Scientist: The target is a phytanoyl-CoA dioxygenase family protein from the FCB group: MSNEDPSRFPELGYCLFRDGLSPAALEPYSTYVDEALAEGRPLGEMHAFVASWRSLCCHPKILRALEASLGTPELILFFSSAFVKQPHDAKRVDWHQDNTYWPAISGTDVVTVWVALDEVDEENSCMNVVPRSHAGYRELEMIPVEEEKGAMLGRRVEVTAEMSSSAVPMILKAGEFSIHDSHLVHGSAPNHSSRRRGGYTIRYGNALTTKVDLALHKYGDHEALPVYYVRGEGTGLHDGYVDVRALSGEW

The starting nanobody, numbered sequentially along its chain, is: EVQLLESGGGLVQPGGSLRLSCAASGFEFDIFAMSWVRQAPGKGPEWVSGIDGMGFNMYYADSVQGRFTISRDNSKNTLYLQMNSLRAEDTAVYYCARSPWTFVAFGRKRDGFDSRGQGTLVTVSS

Computed backbone of the complex, before any changes:
């Protein structure tokens, strides 16, 4: 059974939010993604390089959901990427934890918001999570994948039969979103359906407990990738962060 | 020990195609963003293309956009560069390079690399 109560986020490691973005609010971002895909343009780090996407990351519904889930108003933003599985896309993402892939980020209360650009369910490759698998913030052992065809990752977390049977599908209507902990085990099957599956992932942290190694948090060799302070009373703000709290008022 | 072994270079006529490969070993390949960097005779290194660790986002220098395609196969620890519509100015030694993080910034002058291979020569000449 899926969790929609953010007070249970610390226990379960995920939460779904049904009071999401309206179709009107979502439409410009869906259009941007459609155009970028048609033109072969990248969809990474748009929060840093496209002002409208940075404003989306400051949407009050998202920031309130983060505060309710994490128990803190002090929020930073450091990564984002939109990704799309087309109809009949054989790619799968094997069981993994997000923290494995972020060498510049450590500490606690590091989370991902997943905003549905399209309606997603079990037919079109929604994410599946293993509740409570983030417990203790353990870095789980990774083993090589057995099947090469379709694998997006070269390694996976080995899940038990109990973990697999407890997995929860992250079913969302377009504009709804979920939050999951950086240590929560999750993955997604191939999209064998005729429906596109698009999502925008946004990576946040608790400004008081998340640690960002700014020397490693770079956009290539030419400049640092900014860390944005998106919500709070200034307690977690320091010189290494870019204060963008005013953007939430634009909604 | 990190090893990156490029192959697939050679002599090709203008308008031709080549596919470069880079075999990676000695590290957890799927964690790292990877890039192709080239160095023409008498010039400094030029970043060509990059791909994030999962292979979802690909980035290209303006000079190669629409002609080159980067890809990776994480199950085989291999990075690829498909080069089409080659021009004389594409003549260079091409290097496979590892970034110290899992994402690749938009195309700029070069990535911060912590490892690269020995390179493979591409010559575009009539």
């Amino acid at each position: 059974m899926s969790n929609e109560d953010p007070s249970r986020f610390p226990e379960l490691g995920y939460c779904l939010f049904r009071d999401g973005l309206s179709p009107a609010a979502l439409e410009p971002y869906s259009t941007y993604v459609d155009e970028a895909l048609a033109e072969g343009r990248p969809l990474g780090e748009m929060h840093a390089f496209v002002a409208s996407w940075r404003s989306l990351c400051c949407h009050p519904k998202i920031l309130r959901a983060l505060e309710a889930s994490l128990g803190t108003p002090e929020l930073i933003l450091f990564f984002s990427s939109a990704f799309v599985k087309q109809p009949h896309d054989a790619k799968r993402v094997d069981w993994h934890q997000d923290n494995t892939y972020w060498p510049a980020i450590s500490g606690t209360d590091v989370v991902t918001v997943w905003v549905a650009l399209d309606e997603v369910d079990e037919e079109n490759s929604c994410m599946n999570v293993v509740p409570r698998s983030h417990a203790g913030y353990r870095e789980l052992e990774m083993i090589p994948v057995e099947e090469e065809k379709g694998a997006m990752l070269g390694r996976r977390v080995e899940v038990t039969a109990e973990m697999s049977s407890s997995a929860v599908p992250m079913i969302l209507k377009a504009g709804e979103f979920s939050i999951h902990d950086s240590h929560l085990v999750h993955g997604s099957a191939p999209n064998h359906s005729s429906r596109r599956r698009g999502g925008y992932t946004i990576r946040y942290g608790n400004a008081l407990t998340t640690k960002v190694d700014l020397a490693l948090h770079k956009y290539g060799d030419h400049e640092a990738l900014p860390v944005y302070y998106v919500r709070g009373e200034g307690t977690g703000l320091h010189d290494g962060y870019v204060d963008v709290r005013a953007l939430s008022g634009e909604w | 020990e990190v090893q990156l072994l490029e192959s697939g270079g050679g002599l090709v006529q203008p308008g031709g195609s080549l596919r470069l490969s880079c075999a990676a070993s000695g590290f957890e390949f799927d964690i790292f963003a990877m890039s192709w960097v080239r160095q023409a005779p008498g010039k400094g290194p030029e970043w060509v293309s990059g791909i994030d660790g999962m292979g979802f986002n690909m980035y290209y220098a303006d000079s190669v956009q629409g002609r080159f395609t980067i890809s990776r196969d994480n199950s085989k620890n291999t990075l690829y560069l498909q080069m089409n519509s080659l021009r004389a100015e594409d003549t260079a030694v091409y290097y496979c390079a590892r970034s110290p993080w899992t994402f690749v910034a938009f195309g700029r002058k070069r990535d911060g690399f912590d490892s690269r291979g020995q390179g493979t020569l591409v010559t575009v000449s009539s």

All structures and binding outcomes here are predictions, with no measurements behind them.

What does N57P, in the binder's CDR2, do in the first round?

Colleague: Asn57 hydrogen-bonds to the target's Ser81 and Leu43 backbone. The mutation is expected to reduce affinity, so the start remains the working design. No reliable pose emerges, perhaps because proline cannot supply those bonds.

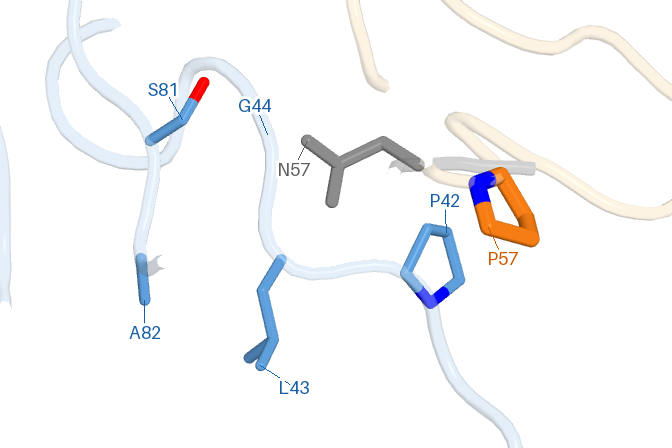
N57P is shown with the old side chain gray, the new one orange, and target residues, including Leu43 and Ser81, blue. Here and below, any dashes link polar atoms that lie close in one sampled model; the text counts only contacts that most of the models share.

Scientist: What about G107P in CDR3?

Colleague: Gly107 has no consistent contact with the target. The variant comes out ahead in the prediction and becomes the working design. Pro107 makes no steady contact either, but binder Asn57 gains a hydrogen bond to the target's Gly44 backbone. Binder Thr102 now meets target Pro103, and binder Phe103 trades target Leu225 for Trp102. Proline may help indirectly by stiffening the loop.

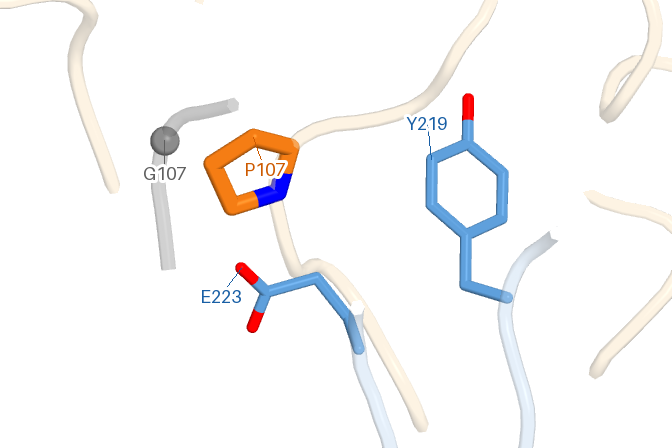
G107P appears near target Tyr219 and Glu223, with the old binder laid onto the new pose.

Scientist: And G112D, further along that loop?

Colleague: Gly112 only grazes target Tyr219. Predicted affinity is essentially unchanged, and the mutation is not kept. Asp112 just brushes target Gly220, probably too peripheral a contact to matter.

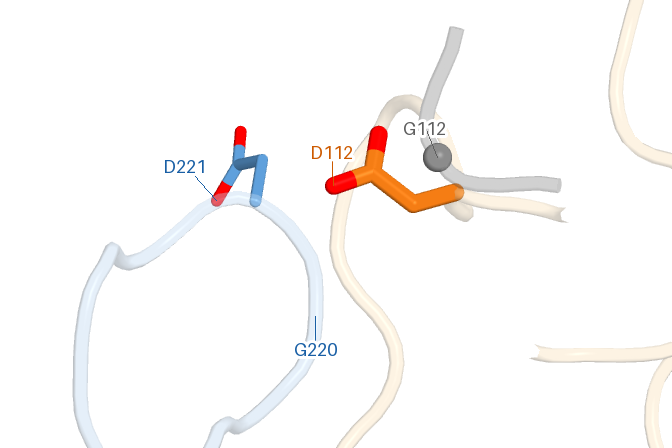
G112D appears near target Gly220 and Asp221, with the old binder laid onto the new pose.

Scientist: How does N57L fare?

Colleague: In the working design, Asn57 hydrogen-bonds to the target's Ser81 and Gly44 backbone. Leucine comes out behind in the prediction. The binder cannot be placed with confidence, and since leucine is close to asparagine in size, the missing polar amide is the likely cause.

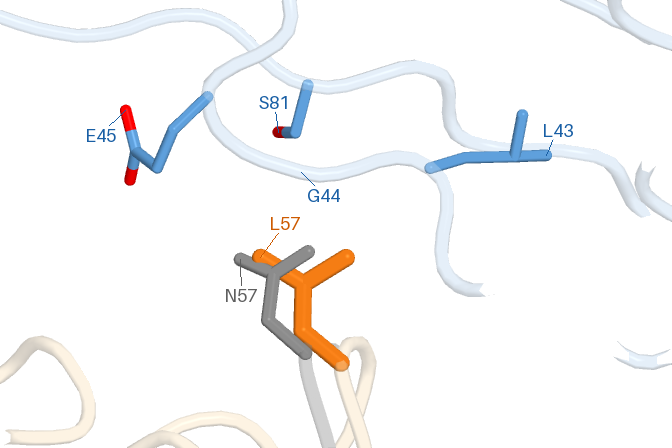
N57L is shown with target Leu43, Gly44, Glu45 and Ser81.

Scientist: What happens next door, with F56L?

Colleague: Phe56 rests against target Phe83 and Met152. This mutation is expected to enhance affinity greatly, and it joins G107P in the working design. Leu56 keeps both partners. Binder Asp30 gains a hydrogen bond to the target's Gly154 backbone, binder Asn57 reaches target Pro42, and binder Phe103 returns from target Trp102 to Leu225. A smaller hydrophobic side chain may fit this patch better and let its neighbours settle.

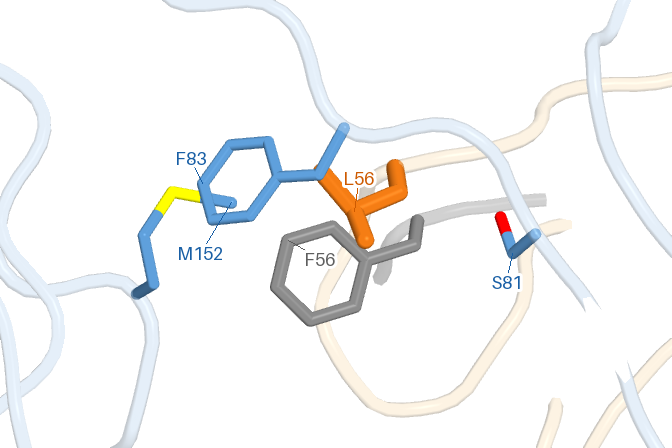
F56L is shown with target Ser81, Phe83 and Met152.

Scientist: And L56S at the same position?

Colleague: Leu56 lies against target Phe83 and Met152. Serine falls behind in the prediction, so leucine stays. Ser56 touches only Phe83, and binder Asp30 loses its hydrogen bond and packing with target Tyr101. Serine is probably too small and polar to cover the patch.

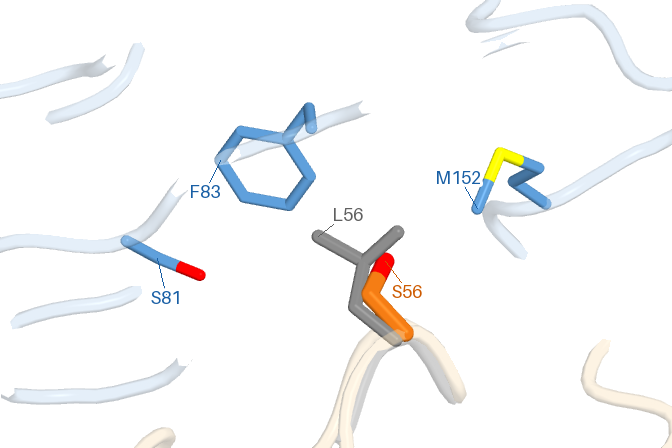
L56S is drawn beside target Ser81, Phe83 and Met152.

Scientist: What does M58I do, also in CDR2?

Colleague: Met58 makes only glancing contact with target Pro42. The mutation is expected to reduce affinity sharply and is dropped. No dependable pose is found, which such a slight contact does not explain. The branched isoleucine might disturb the shape of CDR2.

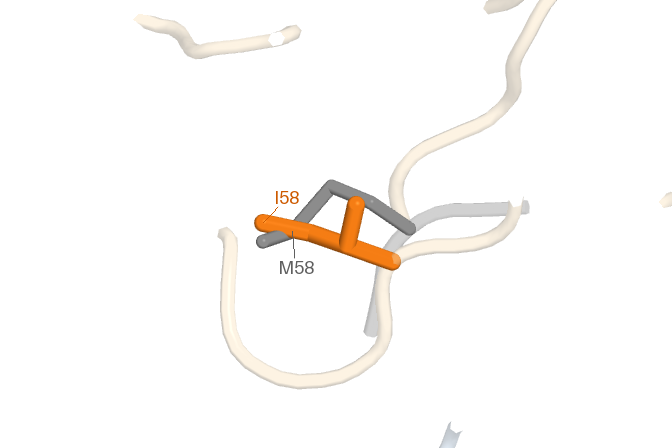
M58I is shown with no target residue close enough to draw.

Scientist: How about N57I?

Colleague: Asn57 now packs against target Pro42 and Leu43, and hydrogen-bonds to Ser81 and the backbones of Leu43 and Gly44. Isoleucine comes out far behind in the prediction. The complex has no convincing arrangement, plausibly because a hydrocarbon side chain cannot replace those bonds.

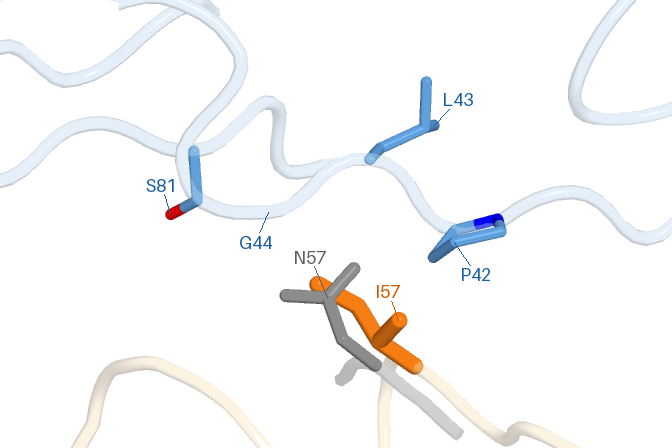
N57I is drawn among target Pro42, Leu43, Gly44 and Ser81.

Scientist: What comes of Y59G in CDR2?

Colleague: Tyr59 leans on target Pro42. A large drop in affinity is expected, so tyrosine stays. The variant's placement is uncertain. Aromatic rings often stack well on proline, and glycine would remove that surface while loosening the backbone.

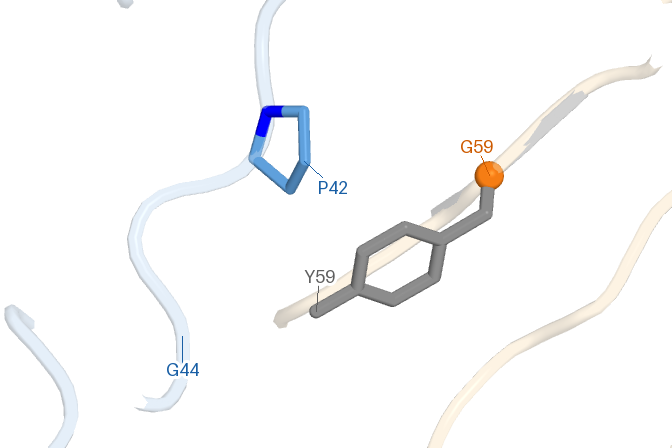
The Y59G variant is laid onto the earlier design's pose, near target Pro42 and Gly44.

Scientist: And Y59V?

Colleague: This replaces the same ring against target Pro42. It also comes out far behind the working design in the prediction. Val59 still touches Pro42, which suggests that contact alone is insufficient and that tyrosine's breadth or reach matters.

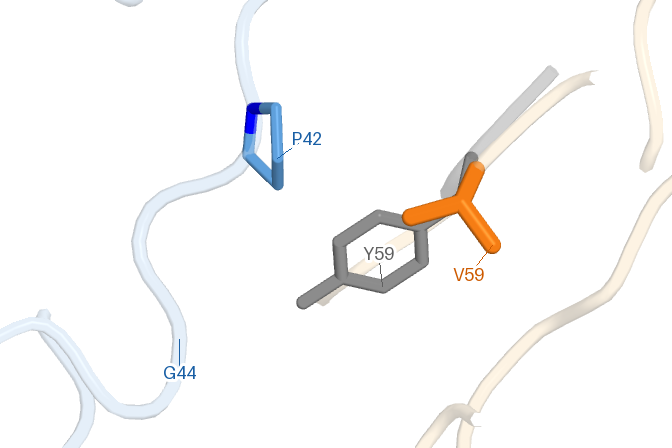
Y59V is shown beside target Pro42 and Gly44.

Scientist: Over in CDR1, what does D30I do?

Colleague: Asp30 forms a salt bridge with target Arg155, hydrogen-bonds to the Gly154 backbone, and both packs and hydrogen-bonds with Tyr101. The mutation is expected to reduce affinity greatly and is set aside. Ile30 lies against target Tyr101 and Leu153 with none of the polar links. Elsewhere, binder Glu28, Asn74 and Phe103 lose their packing against target Arg155, Leu153 and Phe79, respectively. The carboxylate seems to anchor more than its immediate surroundings.

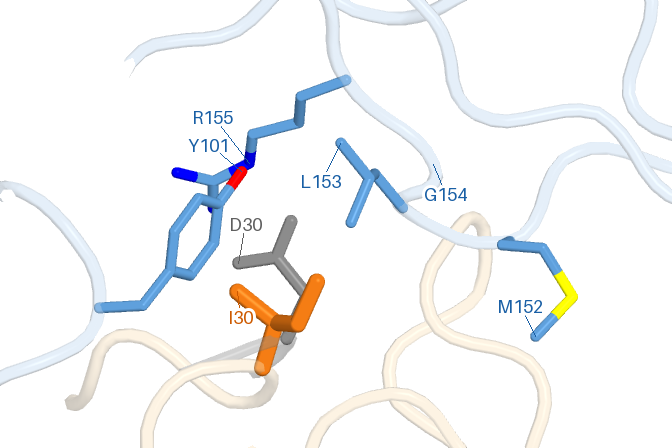
D30I is shown with target residues including Tyr101, Leu153, Gly154 and Arg155.

Scientist: How does the round with P100I in CDR3 go?

Colleague: Binder Pro100 has no lasting contact with the target. The variant comes out about level in the prediction, so proline is retained. Ile100 finds no steady partner either, which may be why the swap matters little.

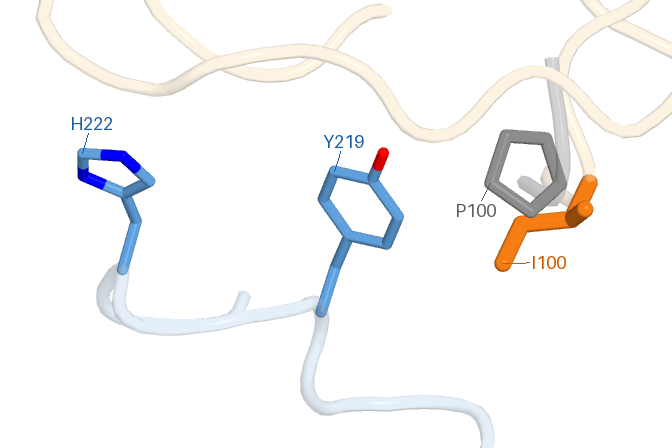
P100I is drawn with target Tyr219 and His222.

Scientist: Back in CDR2, what about L56N?

Colleague: Leu56 sits against target Phe83 and Met152. Asparagine is expected to reduce affinity substantially, and the working design stands. No trustworthy pose results. Asparagine is roughly leucine's size, so its polarity probably suits this greasy patch poorly, as serine's may.

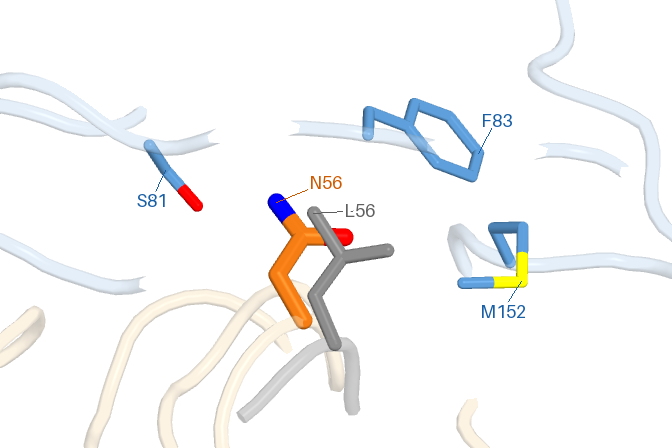
The L56N variant is laid onto the earlier design's pose, beside target Ser81, Phe83 and Met152.

Scientist: What is the effect of N57K?

Colleague: Asn57 holds the target loop from Pro42 to Gly44, along with Ser81 on a strand. Lysine lands far behind in the prediction and is not kept. Its binding mode is unresolved. Lysine can donate hydrogen bonds, but a long, charged side chain probably cannot reproduce the short amide's geometry.

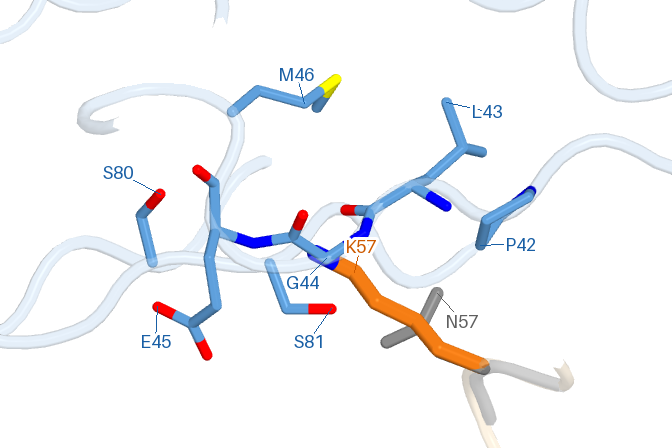
The N57K variant is laid onto the earlier design's pose, with target Pro42 through Met46, Ser80 and Ser81.

Scientist: And D30Y?

Colleague: Asp30 engages target Tyr101, the Gly154 backbone and the charge of Arg155. Tyrosine is expected to reduce affinity steeply, so aspartate stays. Tyr30 packs against target Thr100, Tyr101 and Arg155, while binder Glu28 and Ile31 lose their packing with target Arg155 and Tyr101, respectively. As with isoleucine, added bulk apparently cannot make up for the salt bridge and hydrogen bonds.

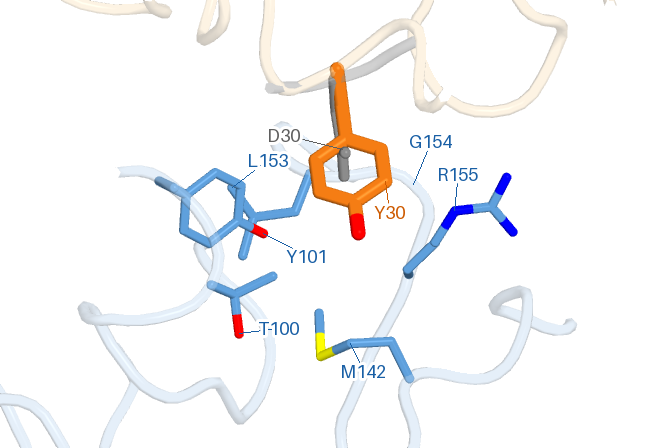
D30Y is shown with target residues including Thr100, Tyr101 and Arg155.

Scientist: What about E28D, nearby in CDR1?

Colleague: Glu28 packs against target Arg155 and forms a salt bridge with it. Aspartate comes out ahead in the prediction and enters the working design. Asp28 makes the same interactions, so the contacts do not explain the gain. A shorter side chain may give up less freedom on binding.

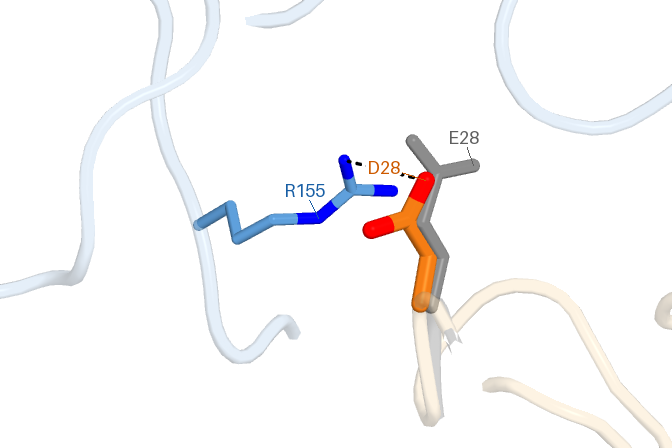
E28D is drawn beside target Arg155.

Scientist: How does N57Y compare?

Colleague: Asn57 still touches target Pro42 and Leu43, with hydrogen bonds to Ser81 and the Leu43 and Gly44 backbones. Tyrosine is expected to reduce affinity greatly, leaving the working design unchanged. No clear pose emerges. The ring probably cannot recreate the amide's bonds and may crowd the site.

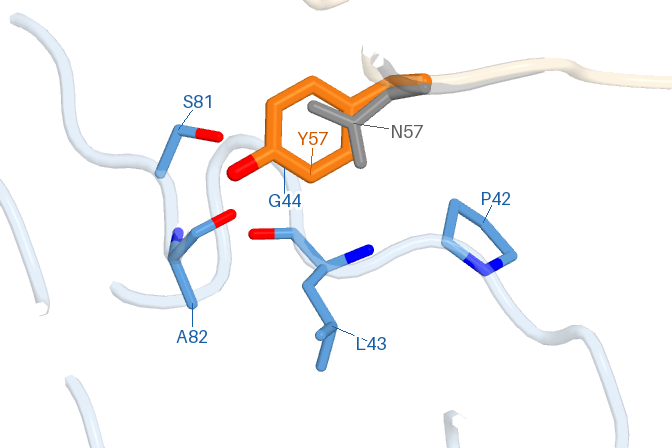
The N57Y variant is laid onto the earlier design's pose, near target Pro42, Leu43, Gly44 and Ser81.

Scientist: Which design ranks best overall?

Colleague: The one carrying E28D, F56L and G107P comes out far ahead of the start in the prediction, with moderate confidence in its modelled interface. Its sequence is: EVQLLESGGGLVQPGGSLRLSCAASGFDFDIFAMSWVRQAPGKGPEWVSGIDGMGLNMYYADSVQGRFTISRDNSKNTLYLQMNSLRAEDTAVYYCARSPWTFVAFPRKRDGFDSRGQGTLVTVSS

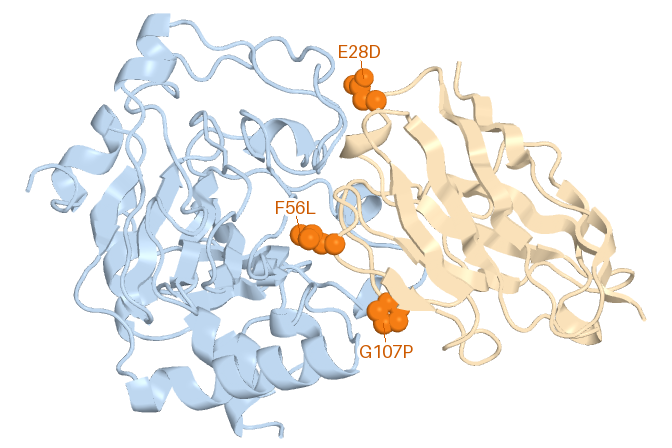
The whole final complex shows the target in pale blue and the binder in pale orange, with side chains that differ from the start as orange spheres.

Scientist: So what does this target want from a binder?

Colleague: In CDR1, the predictions favor short acidic side chains at positions 28 and 30, both paired with target Arg155. Asp30 also bonds to the neighbouring target backbone.

In CDR2, they favor a medium-sized hydrophobic residue at 56, with leucine against target Phe83 and Met152. Asparagine is preferred at 57, where it links target Ser81 to the Leu43 and Gly44 backbones, and tyrosine at 59, against target Pro42.

In CDR3, they favor Pro107, which in the final model joins binder Phe106 against target Phe49. That model also places binder Trp101 against target Leu216 and Tyr219 and pairs binder Arg110 with target Asp221, though no round tests those side chains.

The predictions argue against bulky uncharged residues at binder position 30, polar ones at 56, small ones at 59, isoleucine in place of Met58, and every replacement tried for Asn57.